Biochemist: The target is the molybdopterin synthase sulfur carrier subunit from Synergistota: MIKVLFFASIRERTMEKETEVEGAPATMEALLRLLCTRYGPDFEAEVFDGGSLSSRLIILVNGRHIAHTGGPGTPLRDGDTVAVFPLIGGG

The starting nanobody, numbered sequentially along its chain, is: QLQLVESGGGLVQAGGSMRLSCAASGFSDDYIIGWHRQAPGKQRELVAKIDGSSTYYDDSVKGRFTISRDNTKNTVYLQMNSLKVEDTAVYYCAALKRGDEDGDVYWGQGTQVTVSS

The predicted pose of the binder on its target:
């Protein structure tokens, strides 16, 4: 089980503050792709830009920015907490 | 505090129709309103969303469900047509204020929809 927290304008896409993901998506990108199927194209457009992870997003795994853990390839484990929010000042 | 009350659920035969209502203590035009549903033993899922003139529908309900908003009644509706057994769930109304970075998501109590074959 991975807990996903949504912040600020991300909540406008999900209509909720958090969700849980069962199974074990191996990487951050796999998790985000699964969430796109849950929340639809408006969420996908916020997360991905031209097929790549949007630079307008901040993503933390257990409090660490994924730029320090492997970017989209960041490995995920059962019990991880993922936080998703927009870049401050970009809104 | 914004308060939401869902109504309109119940028992319906497959192929039938039902309209859910989400009445609010007060909507301003900057509220985004959505319907989630949760079937027994399943994850809660976003079904439909209305944000001004924009709407979203989950693929499983496109063409069958219609979300609409009546600002004069502070009410959002979910018209559900061609109902299937798989639509059986508790349906929850949710609302949040657009652009409120630290704002909360408001939830109703839920209304049961049961589709029998």
């Amino acid at each position: 089980m991975i807990k996903v927290l949504f912040f600020a304008s991300i909540r406008e896409r999900t209509m909720e503050k958090e969700t849980e993901v069962e199974g074990a998506p191996a990487t951050m990108e796999a998790l985000l792709r699964l969430l796109c199927t849950r929340y639809g194209p408006d969420f996908e457009a916020e997360v991905f830009d031209g097929g790549s992870l949007s630079s307008r997003l901040i993503i933390l795994v257990n409090g660490r920015h994924i730029a320090h853990t492997g970017g989209p390839g960041t490995p995920l484990r059962d019990g991880d907490t993922v936080a998703v929010f927009p870049l401050i000042g970009g809104g | 505090q914004l308060q939401l009350v869902e109504s309109g659920g119940g028992l319906v035969q497959a192929g039938g129709s039902m309209r859910l209502s989400c009445a609010a203590s007060g909507f301003s035009d900057d509220y985004i309103i959505g319907w989630h549903r949760q079937a027994p033993g399943k994850q809660r899922e976003l079904v439909a969303k209305i944000d001004g003139s924009s709407t979203y529908y989950d693929d499983s309900v496109k063409g069958r469900f219609t979300i609409s908003r009546d600002n004069t009644k502070n009410t959002v509706y979910l018209q559900m047509n061609s109902l299937k057994v798989e639509d059986t769930a508790v349906y929850y109304c949710a609302a949040l204020k657009r652009g409120d970075e630290d704002g909360d998501v408001y939830w109703g109590q839920g209304t049961q929809v049961t589709v029998s074959s």

Structural biologist: Every structure and shift in binding here is predicted rather than measured.

Biochemist: Rate G103W in the predictions: does it help, hurt, or do nothing?

Structural biologist: It helps. The binder's Gly103, in CDR3, makes a backbone hydrogen bond to target Arg11. Tryptophan keeps that bond and lies against target Ala8, Ser9 and Glu12, which may explain the gain. This mutant becomes the running best.

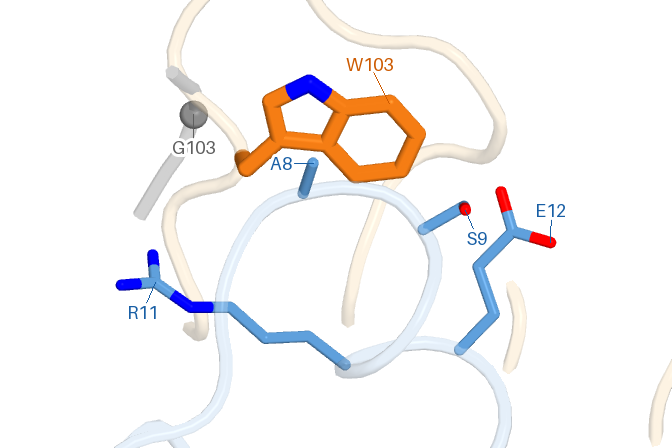
G103W beside target Ala8, Ser9, Arg11 and Glu12, with the old residue gray, the new one orange and the target blue. In every panel, a dashed line is a polar contact in that particular model; some don't hold up in repeat predictions, and the text doesn't count them.

Biochemist: Tell me whether D58N with A94V leaves predicted binding better or worse than the running best.

Structural biologist: Better. In CDR2, Asp58 only grazes target Thr37, whereas Asn58 hydrogen-bonds to the backbone of target Thr37 and Arg38. In CDR3, Val94 rests on target Met15, which alanine hardly reaches. The binder's Leu46 also gains a backbone bond to target Arg38. Either change could be responsible, and both carry forward.

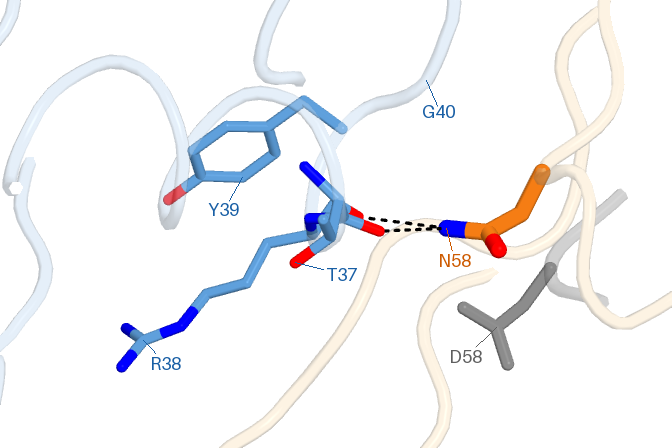
D58N beside target Thr37, Arg38, Tyr39 and Gly40.

Biochemist: In which direction does G34R push predicted binding?

Structural biologist: Sharply downward. Gly34, in CDR1, lies just within reach of target Met15. The mutant has no reliable modelled placement, so I can only infer that arginine is too large for the space.

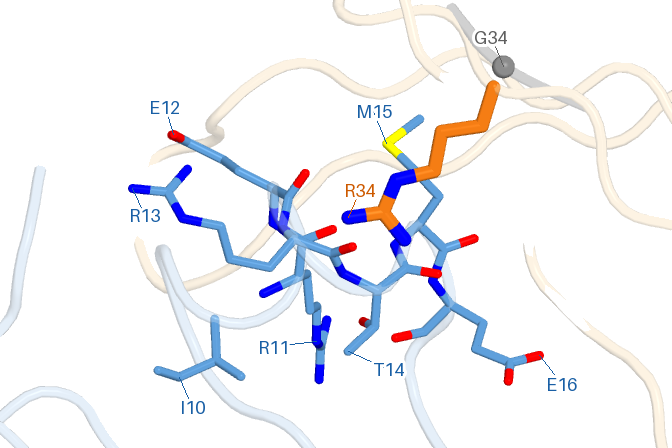
G34R laid onto the earlier design's pose, near target residues Ile10 through Glu16.

Biochemist: Is W103G expected to weaken binding?

Structural biologist: No, to strengthen it. Glycine gives up tryptophan's contacts with target Ala8, Ser9 and Glu12 and its bond to Arg11. Meanwhile, the binder's Gly99 regains a backbone bond to target Glu12, and its Glu101 meets target Ala8. Perhaps CDR3 settles differently with Asn58 and Val94 present, so tryptophan no longer pays. Gly103 returns to the running best.

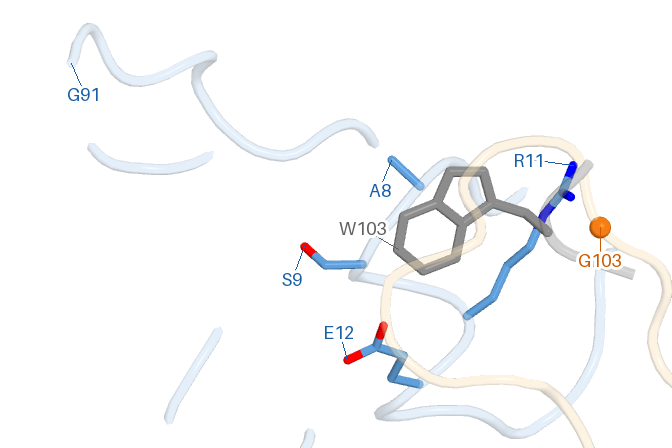
W103G beside target Ala8, Ser9, Arg11 and Glu12.

Biochemist: How do the predictions rate N58Q with R98W: helpful, harmful or neutral?

Structural biologist: Very harmful. Gln58 keeps the bonds to the backbone of target Thr37 and Arg38, and CDR3's Trp98 presses on target Glu12, which arginine only brushes. The binder's Glu45 loses target Arg38, but these contacts hardly explain so large a drop, and neither change can be singled out.

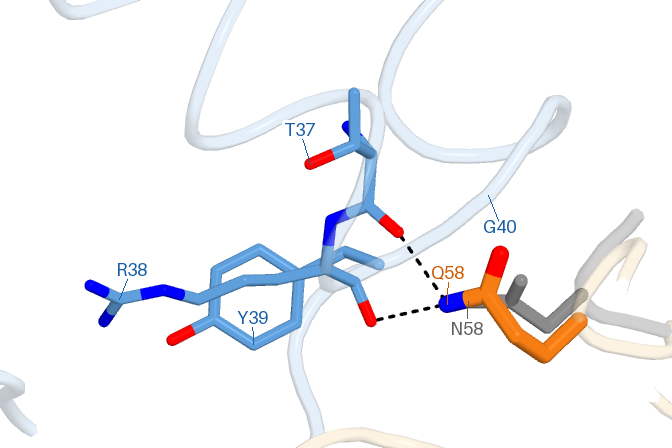
N58Q beside target Thr37, Arg38, Tyr39 and Gly40.

Biochemist: Does I32M leave modelled binding better or worse than the running best?

Structural biologist: Worse. Both side chains at this CDR1 position touch target Glu12 and Met15, though the binder's Lys49 stops resting against target Asp42. Branched isoleucine may hold the fit more firmly than flexible methionine.

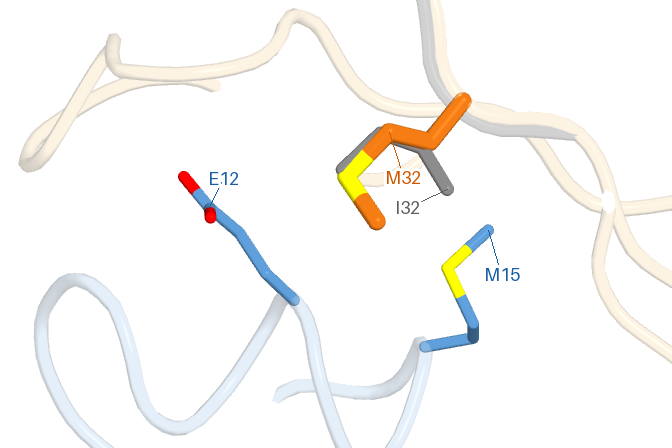
I32M beside target Glu12 and Met15.

Biochemist: Which way does V105M move computed binding?

Structural biologist: Far downward. Val105, in CDR3, sits against target Glu16 and Lys17, and methionine also reaches target Met15. However, the binder's framework residues Gln43, Glu45 and Leu46 lose contacts with target Arg38, suggesting that the longer side chain shifts the whole fit.

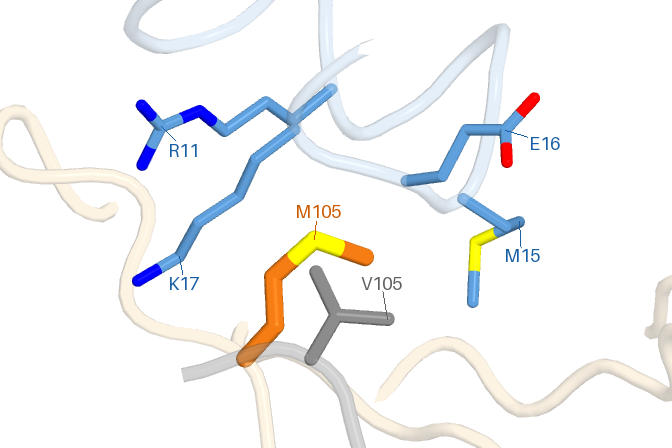
V105M beside target Arg11, Met15, Glu16 and Lys17.

Biochemist: Does V94A with E101G weaken predicted binding?

Structural biologist: Yes, it does. The binder's Val94 nestles against target Met15 and its Glu101 against target Ala8, and the smaller replacements scarcely reach either. Lost packing is a plausible cause, though the two changes can't be separated.

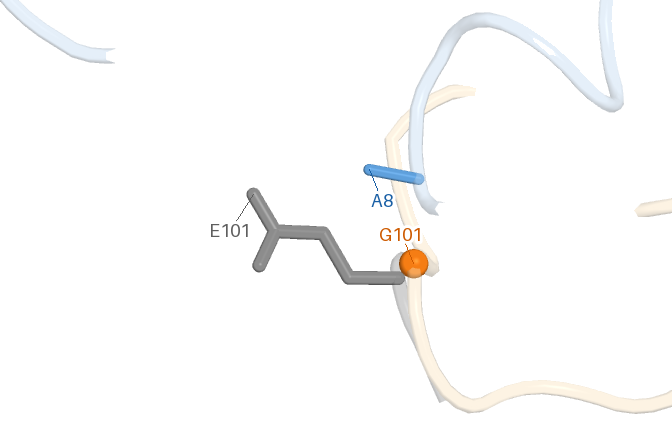
E101G beside target Ala8.

Biochemist: Rate N58D: is it predicted to help, hurt, or be neutral?

Structural biologist: To hurt badly. The binder's residue 58 loses its bonds to the backbone of target Thr37 and Arg38, and its Leu46 loses the backbone bond to that arginine. Asparagine's amide can donate hydrogen bonds to backbone carbonyls and aspartate's carboxylate cannot, which is the likely reason. This lone reversal shows that Asn58 matters in its own right.

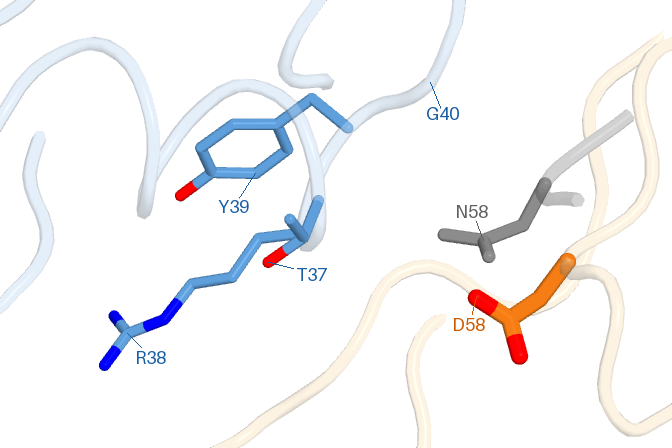
N58D beside target Thr37, Arg38, Tyr39 and Gly40.

Biochemist: With N58E and G103D together, is binding expected to be better or worse?

Structural biologist: Much worse. Unlike asparagine, the binder's Glu58 finds no lasting contact, and its Leu46 again loses the bond to target Arg38. Asp103 adds packing and hydrogen bonds with target Ala8 and Arg11, where glycine contributes little. The losses resemble those of N58D, so I suspect the carboxylate at 58, without clearing Asp103.

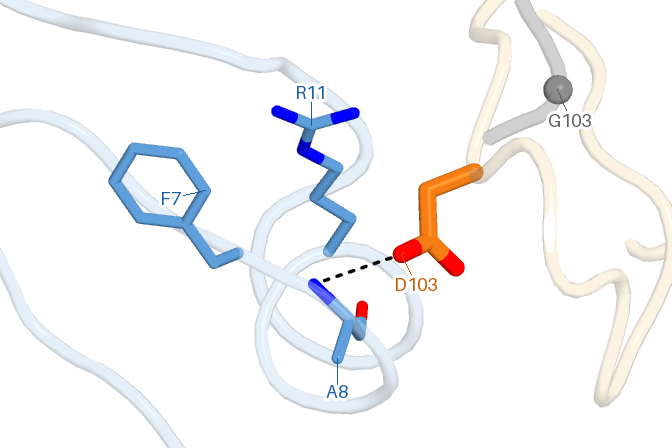
G103D beside target Phe7, Ala8 and Arg11.

Biochemist: In which direction does L96G push modelled binding?

Structural biologist: Downward. Leu96, in CDR3, fits against target Arg11, Glu12 and Met15, while glycine merely skims Met15. Removing the leucine probably leaves a hollow beside that hydrophobic side chain.

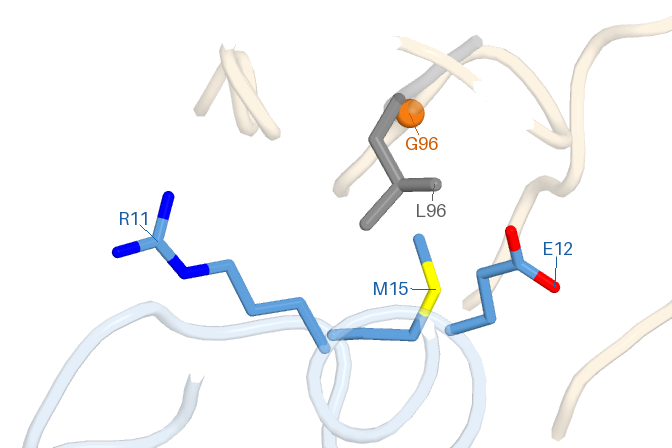
L96G beside target Arg11, Glu12 and Met15.

Biochemist: Does K97S weaken computed binding?

Structural biologist: Yes, although neither residue at this CDR3 position holds a contact with the target. The binder's Arg98 gains a salt bridge to target Glu12, but its Gly99 loses the bond to that glutamate and its Glu101 leaves target Ala8. The effect may be indirect, through loop shape.

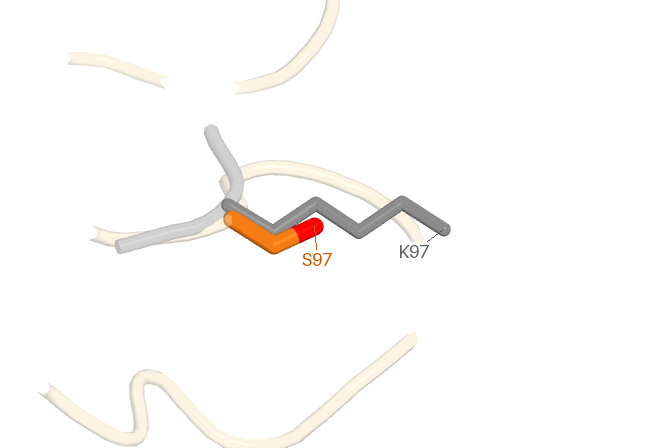
K97S, with no target residue close enough to be drawn.

Biochemist: What is the predicted verdict on D104E: helps, hurts, or neutral?

Structural biologist: About neutral. Either acid at this CDR3 position forms a salt bridge with target Lys17, so the extra length seems tolerated. The running best keeps Asp104.

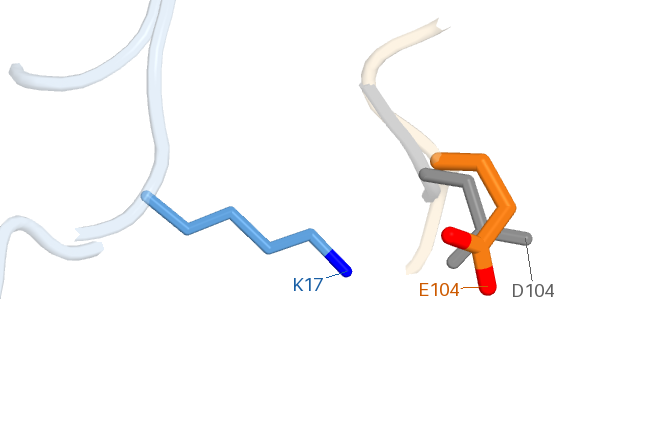
D104E beside target Lys17.

Biochemist: Tell me whether R98Y leaves predicted binding better or worse.

Structural biologist: Worse. Tyrosine lies against target Glu12, which the binder's Arg98 barely reaches. A positive charge near that glutamate may be worth more than closer packing.

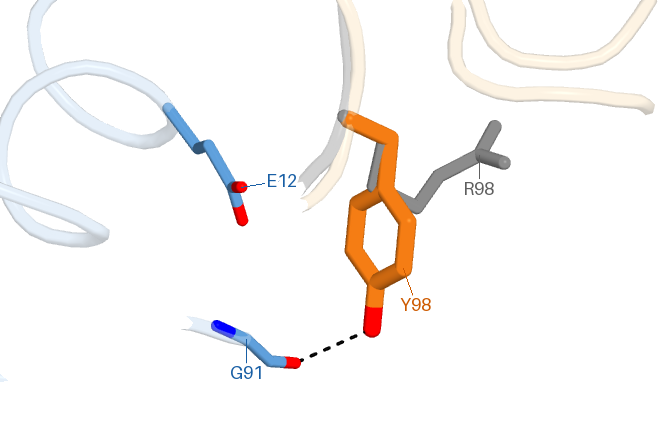
R98Y beside target Glu12 and Gly91.

Biochemist: Where does V105F send computed binding?

Structural biologist: Downward. Phenylalanine keeps valine's contacts with target Glu16 and Lys17 and adds Arg11 and Met15, but the binder's Asp104 loses its salt bridge to target Lys17. As with methionine, extra bulk seems to cost contacts elsewhere.

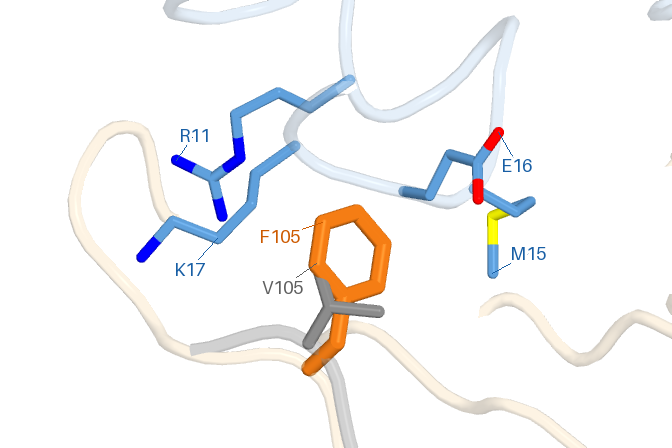
V105F beside target Arg11, Met15, Glu16 and Lys17.

Biochemist: Is G34I with V105R predicted to weaken binding?

Structural biologist: Yes, greatly. The binder's Gly34 lies near target Met15 and its Val105 against target Glu16 and Lys17, but the mutant yields no trustworthy arrangement from which to read new contacts. Crowding at either position would fit the earlier mutants.

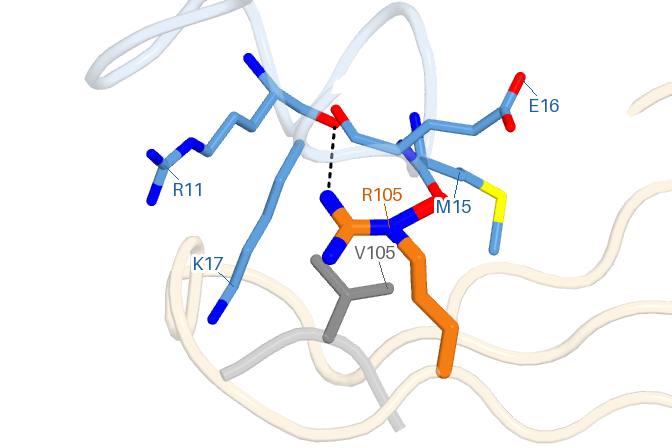
V105R beside target Arg11, Met15, Glu16 and Lys17.

Biochemist: Rate E101I with V105P: helpful, harmful or neutral in the predictions?

Structural biologist: Very harmful. The binder's Ile101 touches target Ala8 as glutamate does, while its Pro105 keeps target Glu16 but loses Lys17. Proline restricts the backbone and might distort the end of CDR3, though the change at 101 could also contribute.

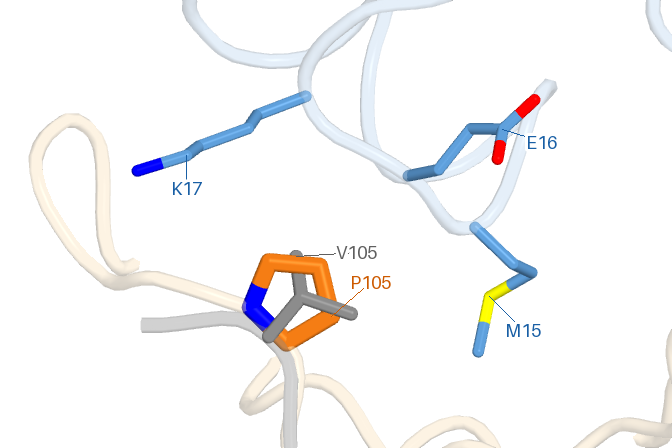
V105P beside target Met15, Glu16 and Lys17.

Biochemist: Is R98L expected to bind better or worse than the running best?

Structural biologist: Worse. Leucine makes closer contact with target Glu12 than arginine does, and the binder's Gly103 gains a backbone bond to target Arg11. Tyrosine does the same and also falls short, again suggesting that the lost charge matters.

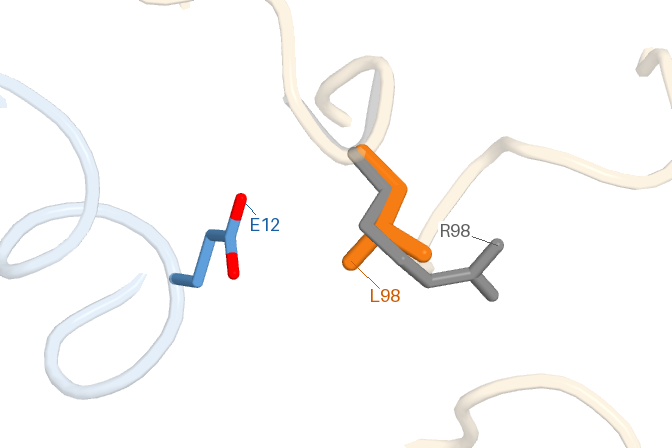
R98L beside target Glu12.

Biochemist: Which design comes out best overall?

Structural biologist: The starting nanobody with D58N and A94V, which is predicted to bind far better than the start: QLQLVESGGGLVQAGGSMRLSCAASGFSDDYIIGWHRQAPGKQRELVAKIDGSSTYYNDSVKGRFTISRDNTKNTVYLQMNSLKVEDTAVYYCVALKRGDEDGDVYWGQGTQVTVSS

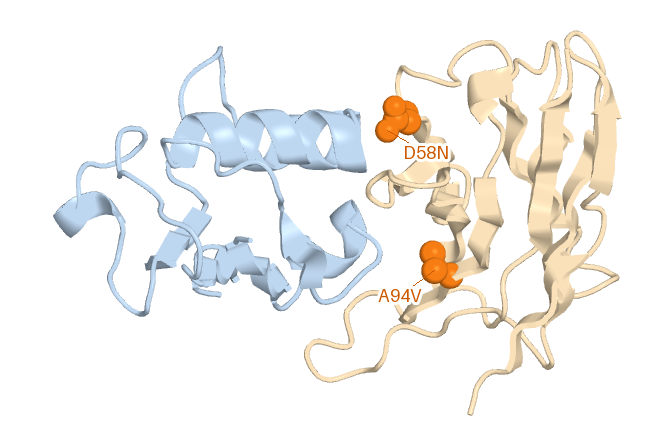
The final complex, with the target pale blue, the binder pale orange and the side chains from D58N and A94V as orange spheres.

Biochemist: So what does this target want from a binder?

Structural biologist: The predictions favor a hydrophobic cradle for target Met15, formed by the binder's Ile32, Leu46, Val94 and Leu96. They favor asparagine at binder position 58, bonding to the backbone of target Thr37 and Arg38, alongside Leu46's backbone bond. Matching charges complete the site: binder Arg44 with target Glu16, binder Lys49 with target Asp42, and either acid at 104 with target Lys17.

On the binder, they also favor keeping glycine at 34, valine at 105, and the basic Lys97 and Arg98, and avoiding a carboxylate at 58, bulk at 34 or 105, and a missing side chain at 96. Tryptophan at 103 helps the starting design, but glycine is preferred once Asn58 and Val94 are present. An added local contact often accompanies weaker predicted binding, so each change has to be judged across the whole interface.